# Fitting a nanobody to an RNA methyltransferase domain

A site that mixes oily side chains, charged groups and polar backbone poses a difficult chemical problem: a binder has to displace water from the surface and make up for the interactions that water provided. Here the site spans helices, strands and loops of an RNA methyltransferase substrate-binding domain-containing protein from Gammaproteobacteria, and the sequence shown may be a single domain of it.

Target: ETRVYGENACQALFQSRPEAIVRAWFIQSVTPRFKEALRWMAGNRKAYHVVDEAELTKASGTEHHGGVCFLIKKRNGTTVQQ

The binder is a nanobody of 123 residues, with binding loops CDR1, CDR2 and CDR3.

Starting design: QVQLVETGGGLVQAGGSLRLSCAASGSTFSIVRMGWFRQAPGKEREFVATIAPLVDTTYYADSVKGRFTISRDNGKNMVYLQMHSLKPEDTAIYYCAAAGSSLARRPGDFDYWGQGTQVTVSS

A model of the two together, with the target as the first chain:
């Protein structure tokens, strides 16, 4: 599993590989921009957490998370790059 | 960031019914998990029922299945616990709780708690 953070990267991941999402963390102020993803995760039993800044820094491993972090399944790491 | 206030508790005879209400304040009500817990004197707080955010799927403790129903009204920021066929062992303080985690189940997973409302079921 790996972490993706930042609004643009997380939105792109949701649009391309929503099934790869294991869980997600959001600061409250970012949640309006992720309503579609939040509804999808709730409907597909993927955990999300609305948290404060300190907790998001812990979950993402960085202060530069942009208010959102997804934990995702890795792609098969030995496949030929495309 | 969420304040919760329970109402509707009281004294009721065994076999009776009560409806508990939880008024929530805060802008995140619709995206957080809501639940009901209870605590009898001398016992640990135990899970009663929870309702998932956004999709409203419900889950119940085995001891209350078929007798209790949790529901929510996002327009009024209310969560309800409809209780039927009450038994003396249902006597407890009932707490409304909210969690930022969408899959919270245990008391330790919940971040916000109401003050509780007493339900007493006489035989």
């Amino acid at each position: 599993e790996t972490r993706v953070y930042g609004e643009n990267a997380c939105q792109a991941l949701f649009q391309s590989r929503p099934e790869a999402i294991v869980r997600a963390w959001f600061i409250q102020s970012v949640t309006p921009r992720f309503k579609e993803a939040l509804r999808w995760m709730a409907g597909n039993r993927k955990a999300y957490h609305v948290v404060d800044e300190a907790e998001l820094t812990k979950a993402s491993g960085t202060e530069h998370h942009g208010g959102v972090c997804f934990l995702i399944k890795k792609r098969n790491g030995t496949t030929v790059q495309q | 960031q969420v304040q919760l206030v329970e109402t509707g508790g009281g004294l009721v005879q065994a076999g009776g019914s009560l409806r508990l209400s939880c008024a929530a304040s805060g802008s995140t009500f619709s995206i957080v998990r809501m639940g009901w817990f209870r605590q009898a004197p001398g016992k640990e707080r135990e899970f009663v029922a929870t309702i998932a955010p956004l999709v409203d799927t419900t889950y119940y403790a085995d001891s209350v299945k078929g007798r209790f129903t949790i529901s929510r009204d996002n327009g009024k920021n209310m969560v309800y616990l409809q209780m039927h066929s009450l038994k003396p062992e249902d006597t407890a303080i009932y707490y409304c709780a909210a969690a930022g985690s969408s899959l919270a189940r245990r008391p330790g997973d919940f971040d916000y708690w109401g003050q509780g409302t007493q339900v007493t079921v006489s035989s």

All structures and outcomes here are computed from predicted models of the interface, and none is measured. Numbering runs sequentially along each chain and follows no antibody scheme. Each step mutates the running best, initially the starting design, and its mutations carry forward only if the result comes out ahead.

## CDR2 and the neighbouring loops

Q: The starting design has no reliable modelled placement on the target, so binder P53 in CDR2 has no contacts to assign. What does P53Y do?

A: It comes out ahead in the prediction and becomes the running best. Y53 makes no consistent contact with the target in this model, so contacts do not explain the gain. Removing proline's constraint on the backbone may let the loop take a more suitable shape.

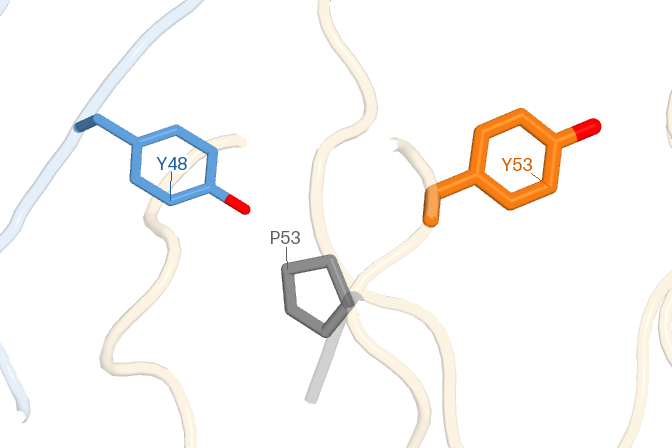
Binder mutation P53Y is shown with target Y48, with the old side chain gray, the new one orange and the target blue. Here and below, any dashes link polar atoms that lie close in one sampled model; the text goes by what most predictions agree on, which may be fewer bonds.

Q: In CDR1, binder F29 rests on target V50, V51 and D52, while binder V32 lies against target Y48 and V50. How do F29A and V32M fare together?

A: The pair comes out far behind in the prediction, and the nanobody no longer has a dependable placement. Alanine removes an aromatic surface and methionine may crowd the space that valine fills, but this step cannot separate their effects.

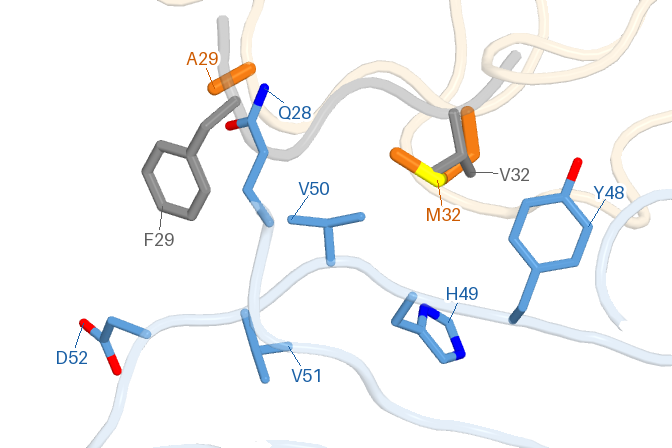
F29A and V32M appear with target Q28, Y48, H49, V50, V51 and D52.

Q: Binder S102 in CDR3 hydrogen bonds to the backbone of target K46 and Y48. It also sits against Y48 and pairs with it backbone to backbone. What follows from S102P?

A: It is predicted to impair binding severely. No convincing complex remains. Proline has neither a hydroxyl nor a backbone NH, and its ring restricts the chain, so it probably cannot keep these bonds to the target strand.

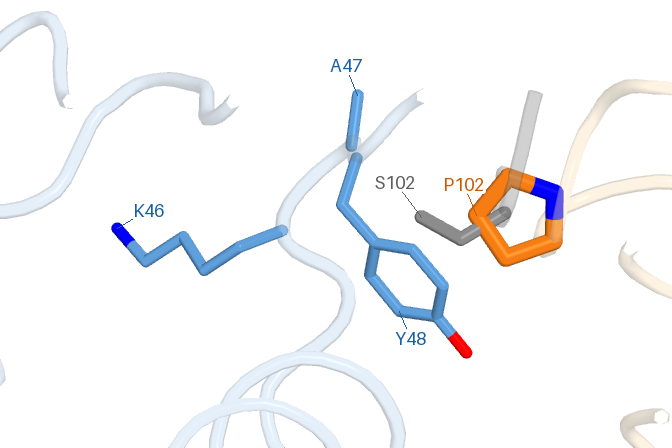
S102P is drawn beside target K46, A47 and Y48.

Q: The ring of binder F29 covers target V50, V51 and D52. What is the effect of F29S alone?

A: This mutation is predicted to be harmful. The binder's position becomes uncertain, plausibly because a small polar side chain cannot cover the target valines as a phenyl ring does.

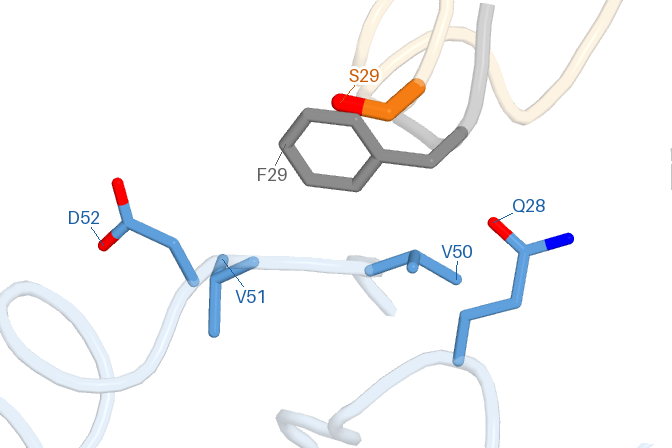
F29S is shown with target Q28, V50, V51 and D52.

Q: Binder V55 in CDR2 nestles against L38 and R39 on a target helix. How does V55W compare?

A: The prediction puts it far behind the running best. The model finds no trustworthy arrangement of the two proteins. Tryptophan is also hydrophobic but much larger than valine, and likely too bulky for the space beside the helix.

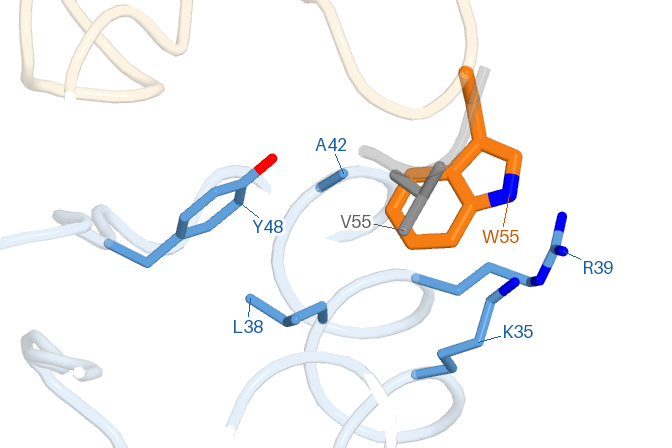
V55W appears with target K35, L38, R39, A42 and Y48.

## CDR3 and the target strands

Q: Binder S101 in CDR3 only grazes target A47, Y48 and H49. What happens with S101D?

A: It is predicted to improve binding, and D101 joins Y53 in the running best. The aspartate forms a salt bridge with target R23 and rests against target H49. The likely benefit is a negative charge within reach of the positive arginine, which neutral serine cannot supply.

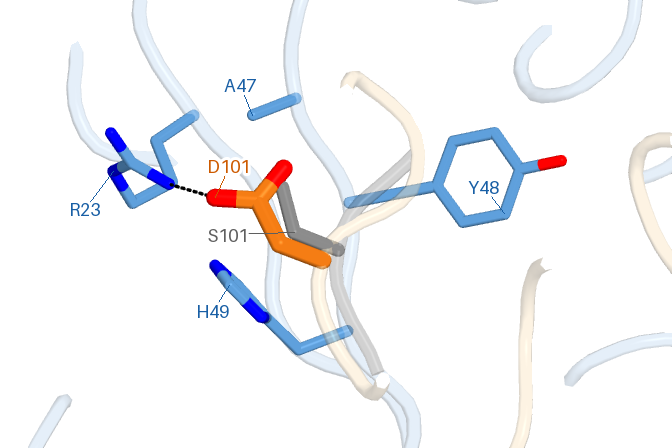
S101D is drawn with target R23, A47, Y48 and H49.

Q: Binder L54 touches target T31 and makes a backbone hydrogen bond to target K35. Binder S102 lies against target Y48 and hydrogen bonds to its backbone. What do L54M and S102Y do together?

A: They are predicted to be very harmful. The complex loses its well-defined arrangement. A tyrosine ring may not fit where serine sits so close to the strand, although the methionine could also be responsible.

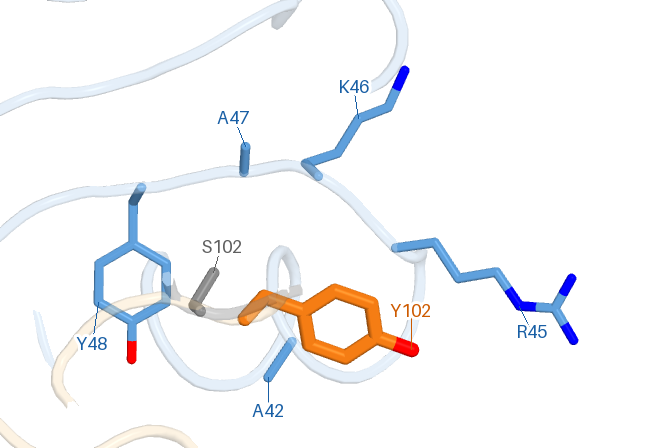
S102Y is shown with target A42, R45, K46, A47 and Y48.

Q: Binder D101 pairs with the charge of target R23 and leans on target H49. How does D101E fare?

A: Glutamate comes out behind in the prediction. It keeps the salt bridge but loses the packing against H49. With the charge unchanged, the extra methylene group seems to spoil the local fit.

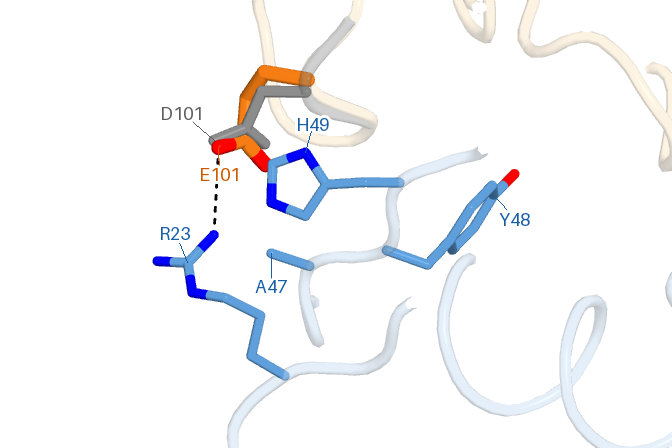
D101E appears beside target R23, A47, Y48 and H49.

## The target's valine patch and helix

Q: Binder F29 lies over target V50, V51 and D52, and binder Y59 in CDR2 just brushes target A42. What comes of F29Y with Y59R?

A: The combination is predicted to be helpful, and both mutations enter the running best. Y29 rests on target V51, while R59 has no lasting target contact. Tyrosine preserves the aromatic ring, but the contacts do not explain the gain, and neither mutation can take the credit alone.

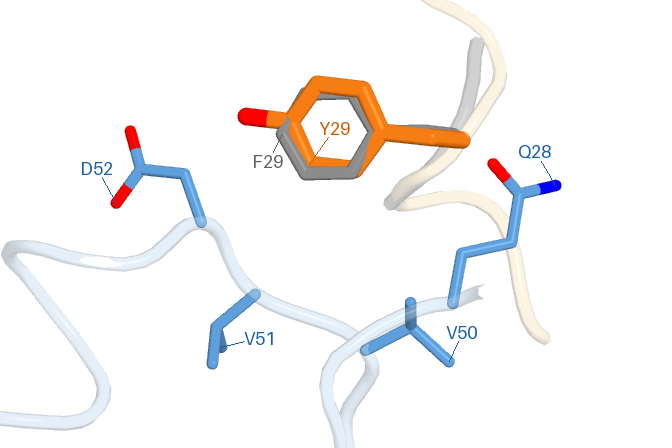
F29Y is drawn with target Q28, V50, V51 and D52.

Q: Binder Y29 sits on target V51. Binder V55 meets target L38 and R39, with a backbone hydrogen bond to R39. What is the result of Y29Q plus V55G?

A: Together they come out far behind in the prediction. Q29 only skims target Q28 and V50, and G55 has faint contact with target L38, R39 and Y48. Binder T57 gains packing against target A42, but this apparently cannot offset the nonpolar surface removed from the two loops. Each mutation's share is unknown.

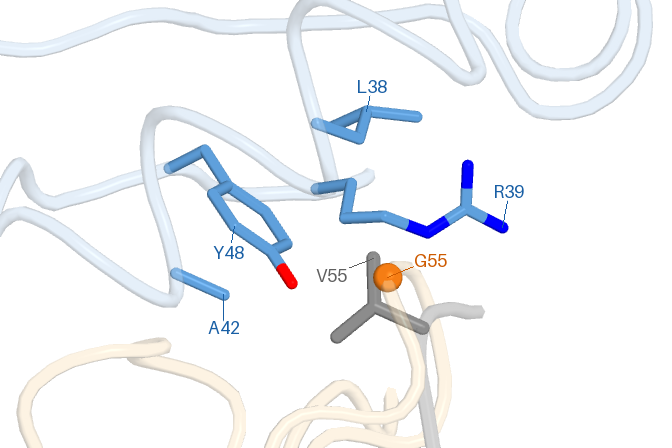
V55G is shown with target L38, R39, A42 and Y48.

Q: Binder S102 lies against target Y48 and hydrogen bonds to its main chain. What does S102D change?

A: It is predicted to be harmless but no better, so the running best keeps serine. D102 retains the backbone pairing, hydrogen bonds to Y48, and contacts both Y48 and target A42. Elsewhere, binder T57 settles against A42, and binder R59 comes near the like charge of target R45. Aspartate is probably tolerated because the backbone pairing survives, and the other changes may cancel out.

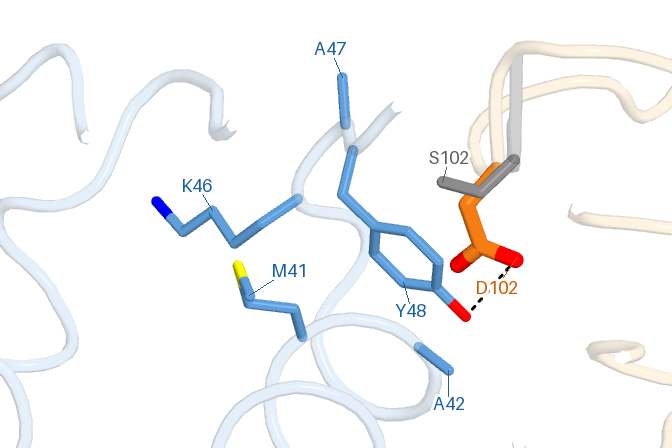
S102D appears with target M41, A42, K46, A47 and Y48.

Q: Binder T57 in CDR2 makes only glancing contact with target A42. How does T57I compare?

A: The prediction leaves the two designs about level, and T57 stays. Isoleucine does pack against A42, which suggests that an added contact here is worth little, or is offset by the loss of threonine's hydroxyl.

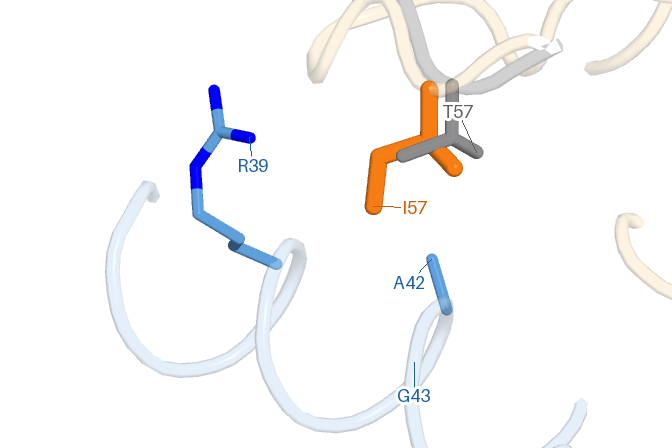
T57I is drawn beside target R39, A42 and G43.

Q: The ring of binder Y29 rests against target V51. What happens with Y29S?

A: This mutation is predicted to impair binding greatly. Serine hardly reaches target Q28 and V50. Every non-aromatic residue tried here, alone or in a pair, has come out behind, suggesting that the patch needs the broad face of a ring.

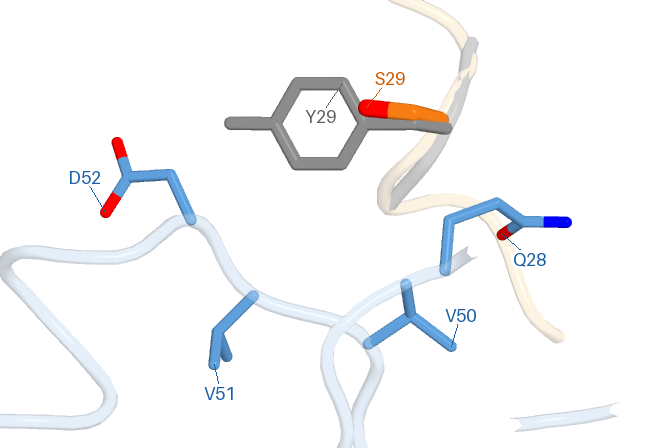
Y29S is shown with target Q28, V50, V51 and D52.

## Around target Y48

Q: Binder V32 fits against target Y48 and V50. What is the effect of V32Q?

A: It comes out far behind in the prediction, with no reliable placement of the nanobody. Glutamine brings a longer, polar side chain to a largely nonpolar spot. The earlier pair containing V32M also fell far behind, so length may matter as well as polarity.

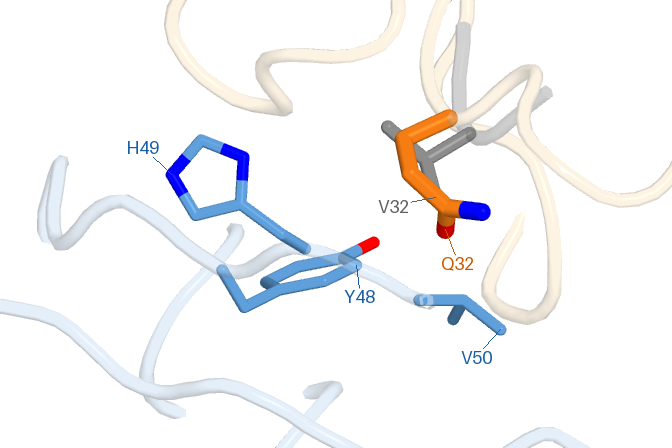
V32Q appears with target Y48, H49 and V50.

Q: Binder A52 in CDR2 lightly brushes target Y48. What does A52L do?

A: It is predicted to improve binding greatly, and L52 becomes part of the running best. Leucine packs against both target A42 and Y48. It probably fills a space between helix and strand that alanine's methyl group leaves open, burying nonpolar surface on each side.

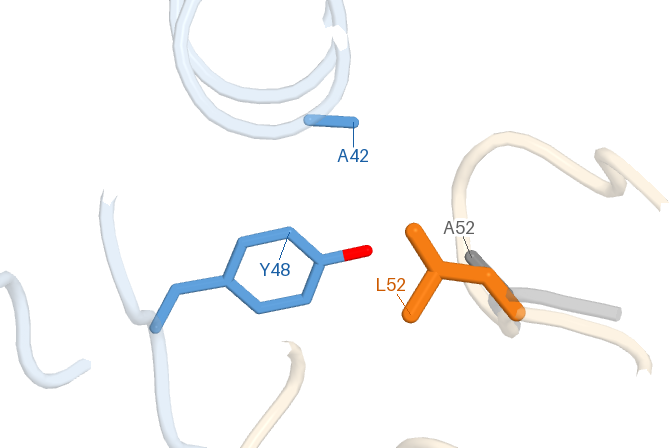
A52L is drawn with target A42 and Y48.

Q: Binder D101 has its salt bridge to target R23 and its contact with target H49. With L52 present, how does D101S fare?

A: The return to serine comes out behind in the prediction. The salt bridge disappears, leaving only light contact with target A47, Y48 and H49. This mirrors S101D and suggests that the aspartate still contributes alongside the leucine.

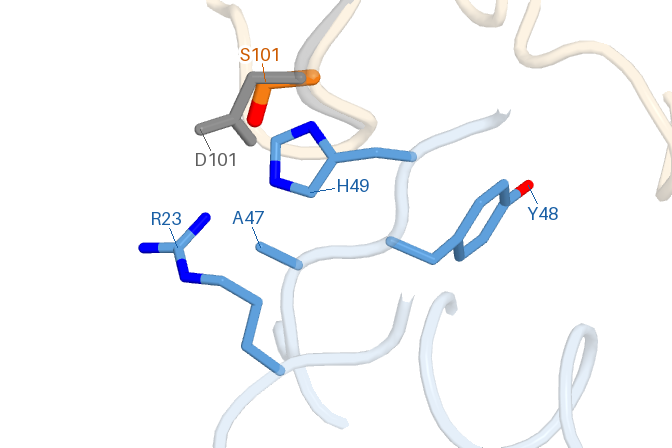
D101S is shown beside target R23, A47, Y48 and H49.

Q: Binder D101 engages target R23 and H49, while binder S102 touches target Y48 and bonds to its backbone. What follows from D101E with S102V?

A: The pair is predicted to be very harmful. E101 merely grazes target R23, A47 and H49, and V102 contacts Y48 without the hydrogen bonds. CDR2 also suffers: binder L52 and L54 stop packing against Y48, and binder Y53 loses a backbone hydrogen bond to it. Valine's branched side chain may shift the binder along the strand, but D101E was unfavorable by itself, so valine cannot take all the blame.

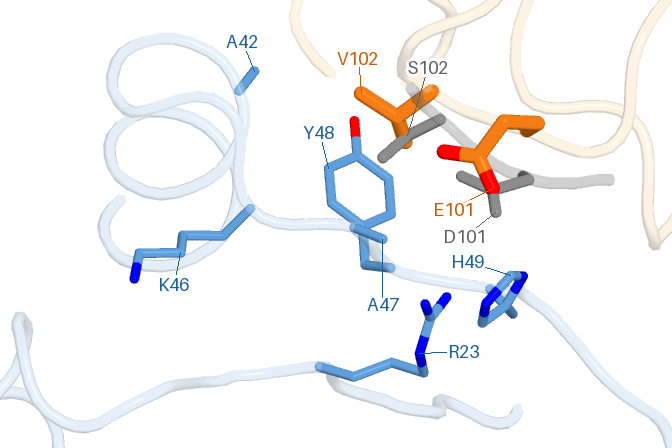
D101E and S102V appear with target R23, A42, K46, A47, Y48 and H49.

Q: Binder L103 in CDR3 lies along target R45, K46 and A47. How does L103Y compare?

A: Tyrosine falls far behind in the prediction. It still meets R45 but no longer packs against K46 or A47. Leucine likely follows the nonpolar parts of this stretch more closely than a long, flat ring can.

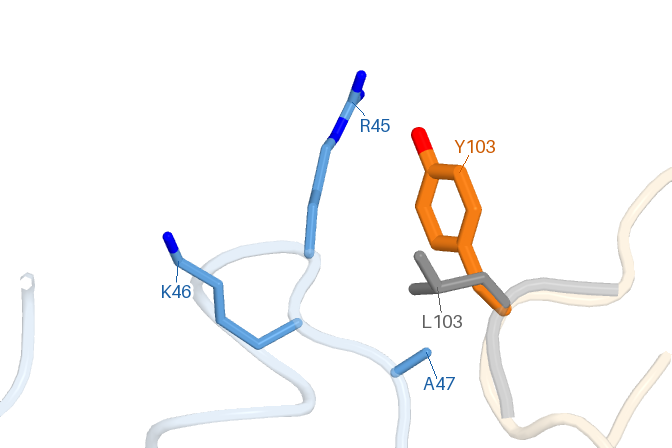
L103Y is drawn with target R45, K46 and A47.

Q: Binder S30 in CDR1 scarcely contacts target V50, and binder L52 spans target A42 and Y48. What do S30Y and L52V do together?

A: They are predicted to impair binding, and neither is kept. Y30 still only skims V50, while V52 loses A42 and just reaches Y48. The shorter side chain at position 52 is the likelier cause, in keeping with A52L, though this step does not isolate it.

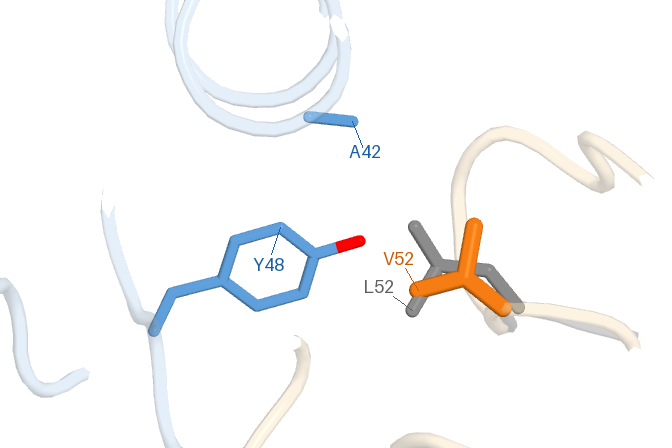
L52V is shown with target A42 and Y48.

## The whole interface

The overall best design carries F29Y, A52L, P53Y, Y59R and S101D. It comes out far ahead of the starting design in the prediction, and its interface is modelled with confidence.

Final design: QVQLVETGGGLVQAGGSLRLSCAASGSTYSIVRMGWFRQAPGKEREFVATILYLVDTTRYADSVKGRFTISRDNGKNMVYLQMHSLKPEDTAIYYCAAAGDSLARRPGDFDYWGQGTQVTVSS

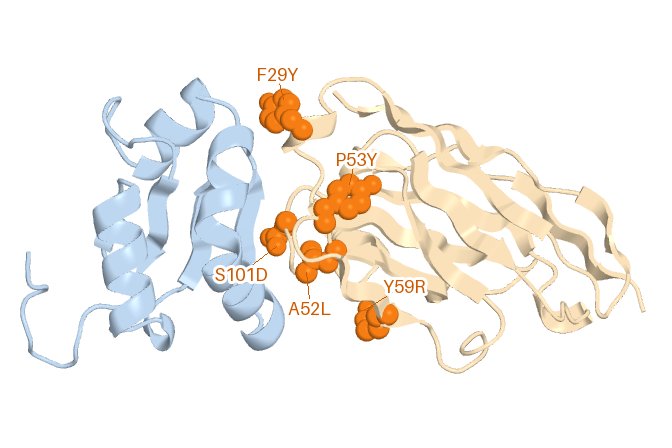
The whole final complex shows the target in pale blue and the binder in pale orange, with side chains that differ from the start as orange spheres.

The predictions favor a binder that gathers all three loops around the target strand containing Y48. In CDR1, they favor an aromatic ring at position 29, over target V50, V51 and D52, and a compact nonpolar valine at 32, against target Y48, H49 and V50.

In CDR2, they favor leucine at 52, long enough to reach both target A42 and Y48, and a modest nonpolar side chain such as valine at 55, against target L38 and R39. In the final model, binder Y53 makes a backbone hydrogen bond to Y48, and binder L54 contacts target T31, L38 and Y48, although position 54 is never varied alone.

In CDR3, they favor aspartate at 101, which pairs with target R23 while staying against target H49. Position 102 suits a small polar residue, serine or aspartate, that preserves backbone pairing with Y48, and 103 suits leucine along target R45, K46 and A47. Binder R105 remains near the like charge of target R45, a possible repulsion that no step tests.

The predictions argue against small or non-aromatic residues at binder position 29, glutamine at 32, short side chains at 52, bulky rings at 55 or 103, the extra length of glutamate at 101, and proline at 102. Throughout, they favor side chains sized to their space, with the backbone hydrogen bonds to the target strand left intact.